Nanobody edits at a strand-and-loop surface of a Bacillus YopX family protein

The nanobody covered a surface of short strands and adjoining loops on a Bacillus YopX family protein, where hydrophobic side chains lay among acidic ones. Nothing was tested in an assay, and all structures and effects on binding were model predictions.

Target sequence, possibly a single domain: GKGMREIKLRAWDNVENKMLYLGEEEDIIFSFDGSSIIATDIREDDPNFQTLHHLVYMQYTGLKDSGGVDIYEGDVVKITSTYSGYEKATVKYEESLASFVFEKGEDQGYSRIDASFKGIKVIGNIHQKLEPLTEKQ

Starting nanobody sequence: QVQLVESGGGLVRPGGSLRLSCAASGSISSLHAMGWYRQAPGKQRELVARIYSSGNTTYADSVKGRFTISRDNAKNAVYLQMNSLKPEDTAVYYCNAIDVSYGIKRYWGQGTQVTVSS

Folding the sequences together gives this model.
Amino acid sequence: GKGMREIKLRAWDNVENKMLYLGEEEDIIFSFDGSSIIATDIREDDPNFQTLHHLVYMQYTGLKDSGGVDIYEGDVVKITSTYSGYEKATVKYEESLASFVFEKGEDQGYSRIDASFKGIKVIGNIHQKLEPLTEKQ
Amino acid sequence: QVQLVESGGGLVRPGGSLRLSCAASGSISSLHAMGWYRQAPGKQRELVARIYSSGNTTYADSVKGRFTISRDNAKNAVYLQMNSLKPEDTAVYYCNAIDVSYGIKRYWGQGTQVTVSS
């Protein structure tokens, strides 16, 4: 292949209640200082460029759901089971595994994410109100 | 370094039109955005219109439908067509450009006076 995995990020703006996708925004310029992402709002008049300190960054996992939608950290997904209908999980980076996992609830454990999962559908994310299309069958 | 030179200001009667031009020169890569701000006596400088290299535009509510911003990327120039001018549009108009190629840099022109008076 090309030899480089795709690196993508999004950011939740909890002041404007808006999801920002890095590289797609014209009013917020993202840069990297070697350790941190710096977000600069260029809408303001000079000298008052504002660095935005409230953004919450989420990584692309490298995997897409069954409909071709990119799966990001913080997404809420529905996972189809052959015997139990649908399970809901949150996509999380688990440091102890150095990997992204499906976290199924406070007491329910987690599963490492890989391409063997079928029937995954992104239905929302932890920052936006979730109104699942189907909660039970 | 980028220098911005405005032209096209002047005196016009209410209801009239003016076209402002601004050309960027100097050590220029592709400018991310260009636009116009204005400042009336005793007031803060305010955005009038901005156009991005994509062609997307933003206008102040007070000028929507009357002013049109356009851009010539090959010339690094921006234009503001101002129609149906009102006395409230009287101000010094400043060209603005934003370059993001090597950090974020904002440039201002010296301004051009627009006066709308009967």

Both chains were numbered sequentially, without an antibody numbering scheme. The target's strands contributed I29, S31, F32 and T40, and its loops contributed E26, D27, I42, R43, D45, D46, P47 and F49. Edits were made only in the binder, each time on the parent sequence, meaning the best design up to that point.

The first mutant combined N56R in CDR2 with I104V in CDR3, and predicted affinity increased. N56 had hydrogen-bonded to target E26, whereas the longer, positive arginine formed salt bridges with both E26 and D27. The smaller V104 kept target I29, T40 and F49 but lost I42. Elsewhere, binder I98 left I42, binder R50 gained a hydrogen bond to its backbone, and binder R106 exchanged a backbone bond at target E44 for one at P47. Charge pairing was a plausible source of the gain, although neither edit was isolated. Both entered the parent sequence.

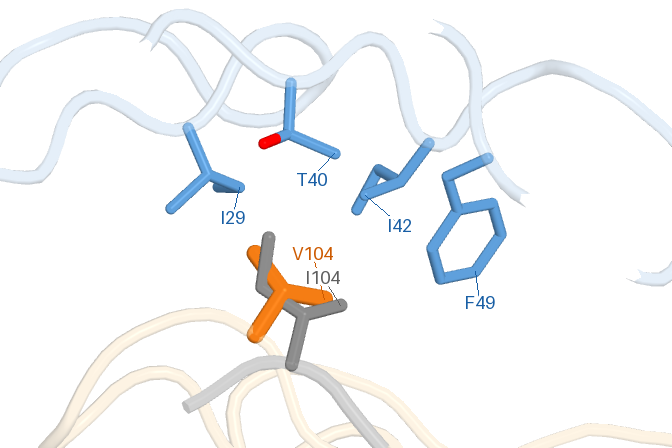
The I104V edit near target I29, T40, I42 and F49, with the old side chain gray, the new one orange and target residues blue. In every panel, a dashed line is a polar contact in that particular model; the description keeps to bonds found in a majority of the models.

H32D, R56H and I98V together were predicted to be strongly deleterious, and the mutant could not be placed reliably on the target. In CDR1, H32 had bonded to the backbone of target E26 and rested against E26 and I29. An aspartate there would bring negative charge to an acidic loop just as R56H removed the salt bridges. Valine might also have fallen short of target F49, which I98 had contacted.

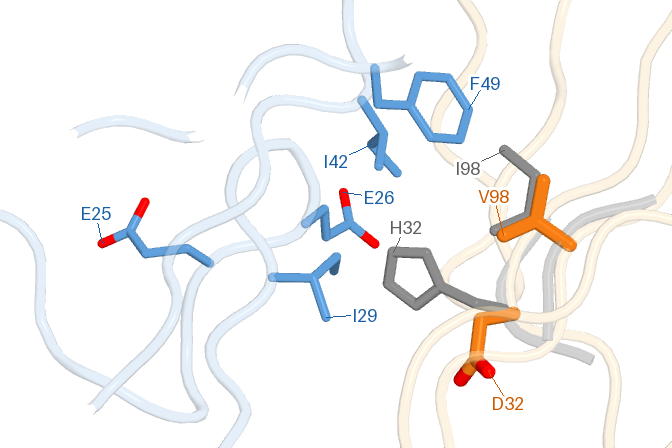
H32D and I98V laid onto the parent pose, near target E26, I29, I42 and F49.

With Y52W in CDR2 and R106G in CDR3, predicted binding was weaker. Tryptophan still lay against target E26 and bonded to its backbone, but the tyrosine's hydrogen bond to D27 was gone. Glycine retained none of R106's contacts with target P47 and F49. Either loss could have contributed.

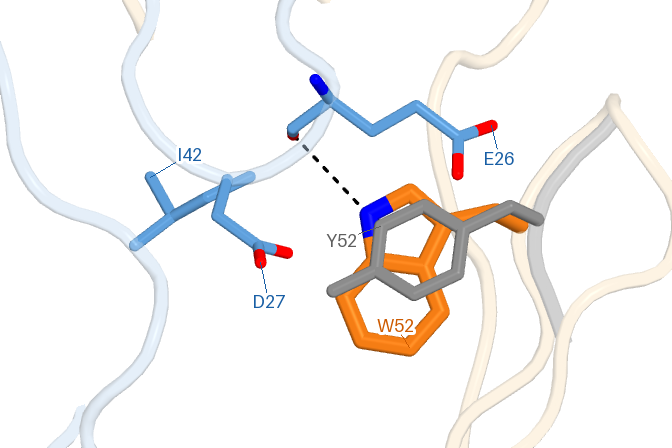
Y52W beside target E26, D27 and I42.

Pairing R56E with V104I sharply decreased predicted affinity and left no dependable binding orientation. V104I merely restored the starting residue against target I29, T40 and F49. The likelier cause was R56E, which put a negative charge where arginine had paired with target E26 and D27.

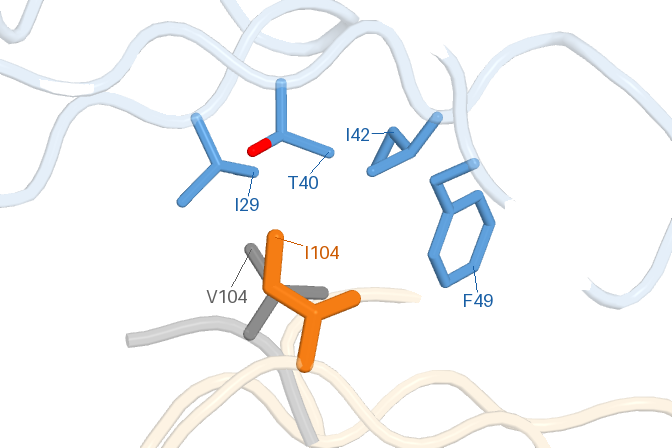
V104I among target I29, T40, I42 and F49.

The mutant carrying R56K, V100Y and R106V had much weaker predicted binding, and its placement was uncertain. Lysine preserved the charge facing target E26 and D27, though not arginine's broad hydrogen-bonding group. In CDR3, tyrosine added bulk where V100 had met target I29, and the short V106 may not have reached P47 and F49. The effects could not be separated.

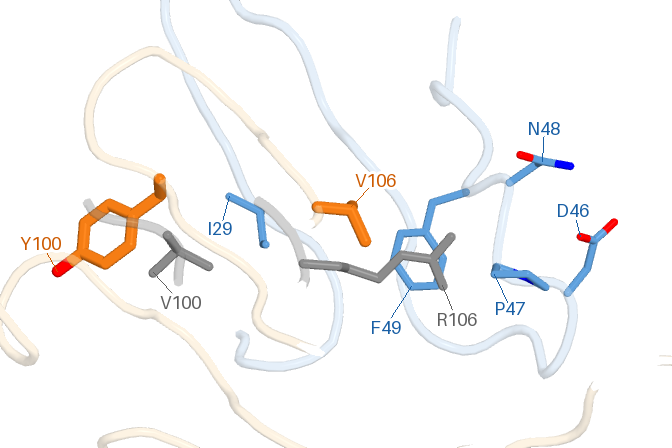
R106V and V100Y with target I29, D46, P47 and F49.

S54D in CDR2 and G103N in CDR3 were predicted to be highly deleterious as a pair, with no reliable complex. S54 had hydrogen-bonded to target E26, which an aspartate would be expected to repel. G103 had only grazed target S31, but replacing glycine might have restricted the loop's shape.

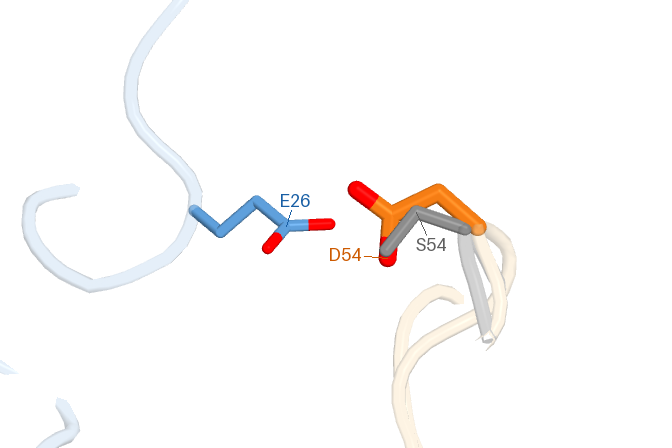
S54D laid onto the parent pose beside target E26.

Predicted affinity decreased with Y52F and R56S. Phenylalanine stayed against target E26 but lacked the hydroxyl that had bonded to D27. Serine kept a hydrogen bond to E26 in place of the salt bridges. Both edits thus gave up D27, and renewed contact between binder I98 and target I42 evidently did not compensate.

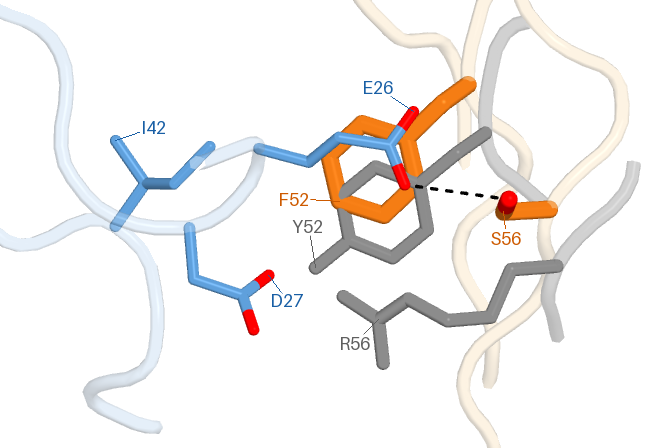
Y52F and R56S facing target E26, D27 and I42.

The combination of S29A in CDR1, S53N in CDR2 and R106Q was predicted to be beneficial. Binder positions 29 and 53 had no persistent target contact before or after. Glutamine kept arginine's bond to the target P47 backbone and its contact with F49, so these did not require a positive charge. It no longer lay against P47, which framework Y37 now contacted. Framework L47 also settled against target D45 and formed a backbone-to-backbone hydrogen bond with it. This closer framework fit may have explained the gain, and all three edits were carried forward.

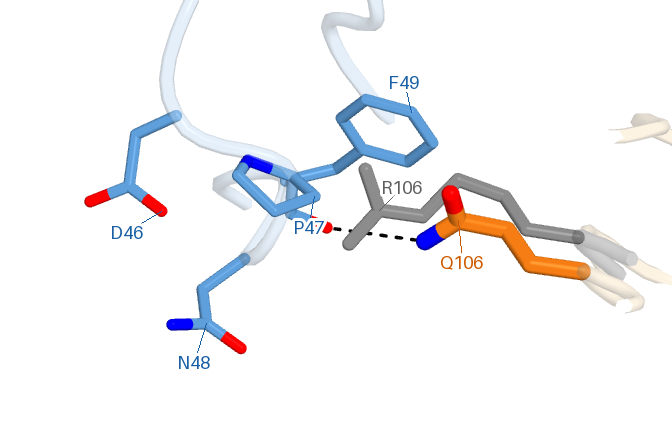
R106Q beside target D46, P47, N48 and F49.

Y52S, I98A and V100I gave far weaker predicted binding and no trustworthy placement. Serine removed the ring that had lain against target E26 and probably could not reach D27. Alanine removed most of the side chain touching target F49, while isoleucine enlarged the one facing I29.

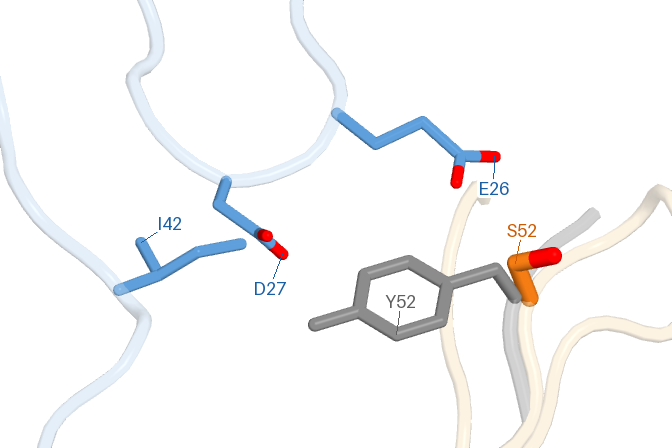
Y52S laid onto the parent pose near target E26, D27 and I42.

When T58K in CDR2 was combined with V100A, predicted binding was stronger. T58 had made no lasting contact, whereas the longer lysine donated a hydrogen bond to the backbone of target R43. Its charge may also have suited the generally acidic surface. Alanine still touched target I29, suggesting that a small side chain sufficed there. The pair was added to the parent sequence, with their separate contributions unknown.

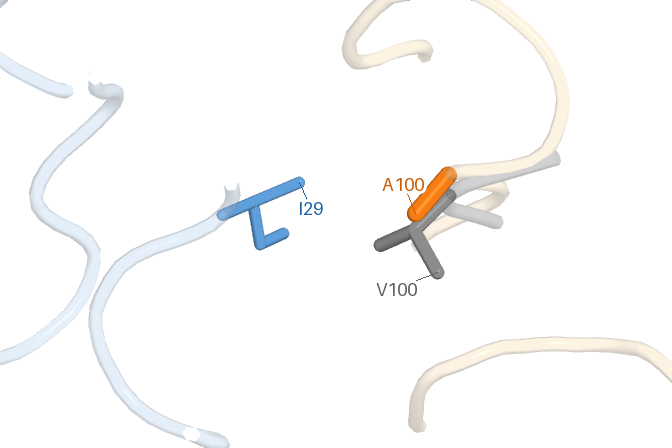
V100A next to target I29.

The CDR2 edits R50E and R56G greatly decreased predicted affinity, leaving the binder's position unresolved. R50 had lain against target I42 and bonded to its backbone, and R56 had paired with E26 and D27. Removing both positive charges while adding a negative one probably matched this surface poorly.

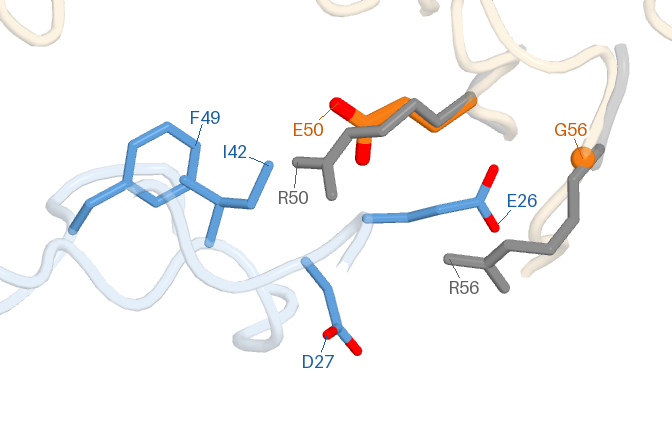
R56G and R50E with target E26, D27, I42 and F49.

A mutant with Y52M, S54D and Y102I was predicted to be strongly deleterious and had no well-defined binding mode. Methionine could not reproduce tyrosine's hydroxyl bond to target D27, and aspartate again replaced the serine bonded to E26. In CDR3, Y102 had only brushed target F32, so the CDR2 edits seemed the likelier cause.

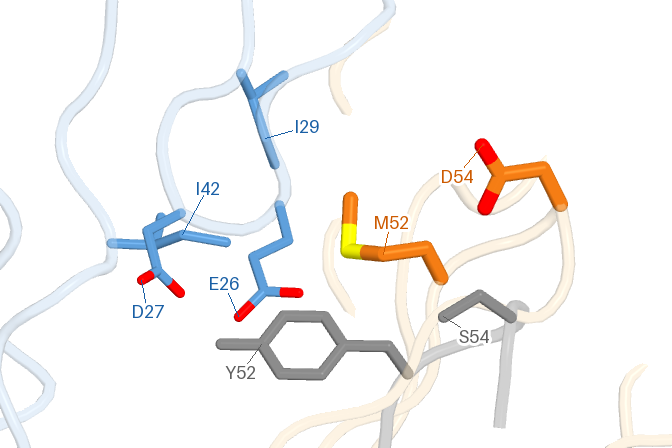
Y52M and S54D near target E26, D27, I29 and I42.

R50L with I98L weakened predicted binding. L98 kept target F49 and added I42, but L50 lost both arginine's contact with I42 and its backbone hydrogen bond. The extra hydrophobic contact apparently did not make up for the long polar side chain.

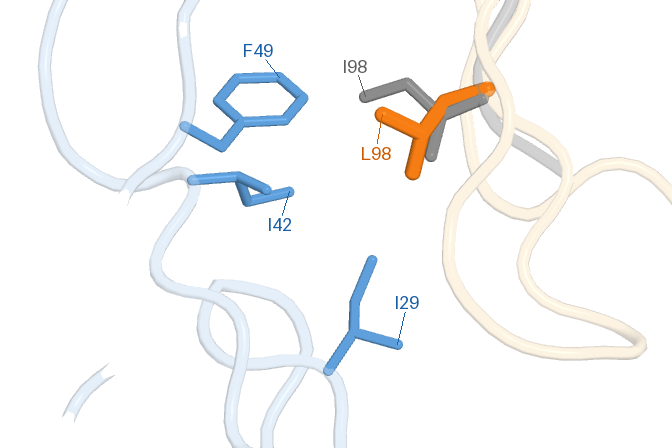
I98L beside target I29, I42 and F49.

For H32I and Y52K, predicted affinity decreased steeply, and no reliable complex emerged. Isoleucine could not supply histidine's side-chain bond to the target E26 backbone. Lysine offered positive charge near E26 and D27 but lacked tyrosine's ring and hydroxyl, suggesting that added charge alone could not replace the fit of the two rings.

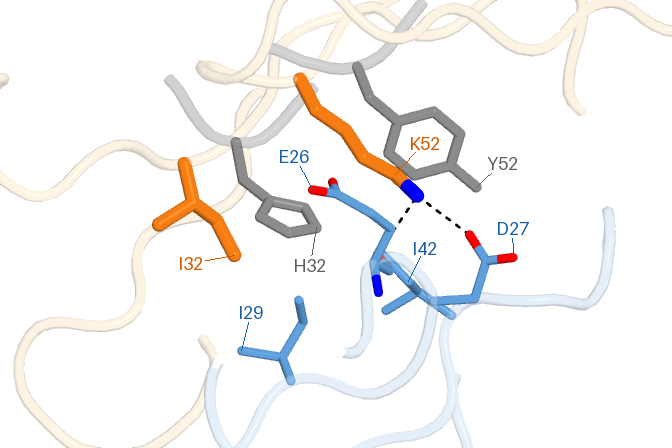
Y52K and H32I with target E26, D27, I29 and I42.

S54T, I98W and Y102F together produced much weaker predicted binding, with the orientation uncertain. Threonine retained a hydroxyl that might serve target E26, and phenylalanine retained the ring near F32. Crowding by tryptophan where I98 had met target F49 was a plausible explanation, though it was not isolated.

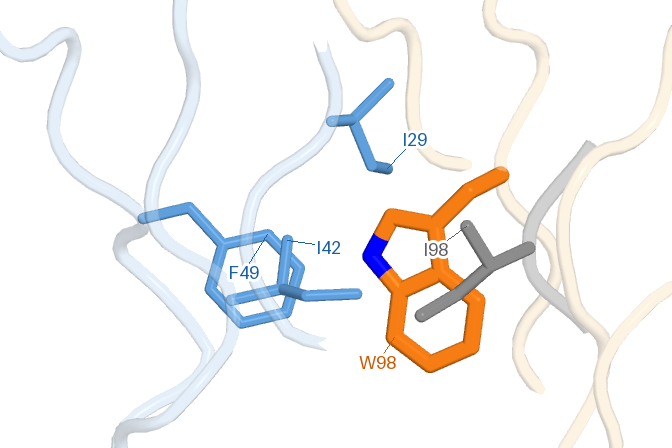
I98W near target I29, I42 and F49.

The best design carried S29A, S53N, N56R, T58K, V100A, I104V and R106Q. Its predicted binding was much stronger than that of the starting nanobody, with moderate confidence in the modelled interface.

Final sequence: QVQLVESGGGLVRPGGSLRLSCAASGSIASLHAMGWYRQAPGKQRELVARIYNSGRTKYADSVKGRFTISRDNAKNAVYLQMNSLKPEDTAVYYCNAIDASYGVKQYWGQGTQVTVSS

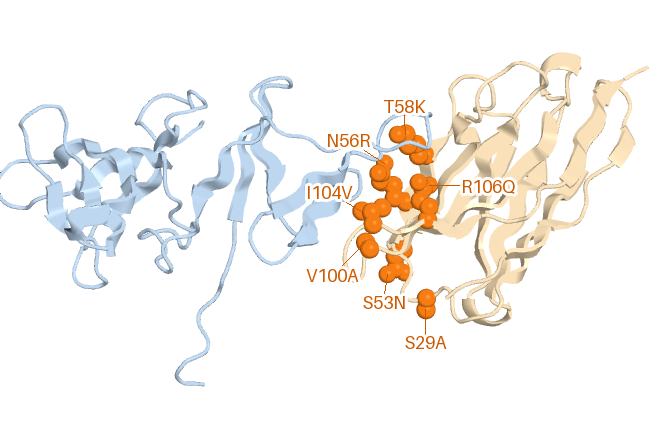
The final complex, with the target pale blue, the binder pale orange and side chains that differ from the start as orange spheres.

Overall, the predictions favored hydrogen-bond donors and positive charge around target E26 and D27, supplied by binder H32, Y52, S54 and R56. Long, basic side chains at binder positions 50 and 58 reached the backbone of target I42 and R43. Against target I29, T40 and F49, the predictions favored small to medium aliphatic residues, namely I98, A100 and V104. Glutamine at 106 served target P47 and F49, while framework Y37, R45, L47 and W108 covered D45 and P47, although binder E46 remained near the like-charged D45.

The predictions disfavored mutants with acidic residues at binder positions 32, 50, 54 or 56, any tested replacement of Y52, bulky aromatics at 98 or 100, or glycine or valine at 106. Because edits always came in combination, these preferences were inferences from the overall pattern.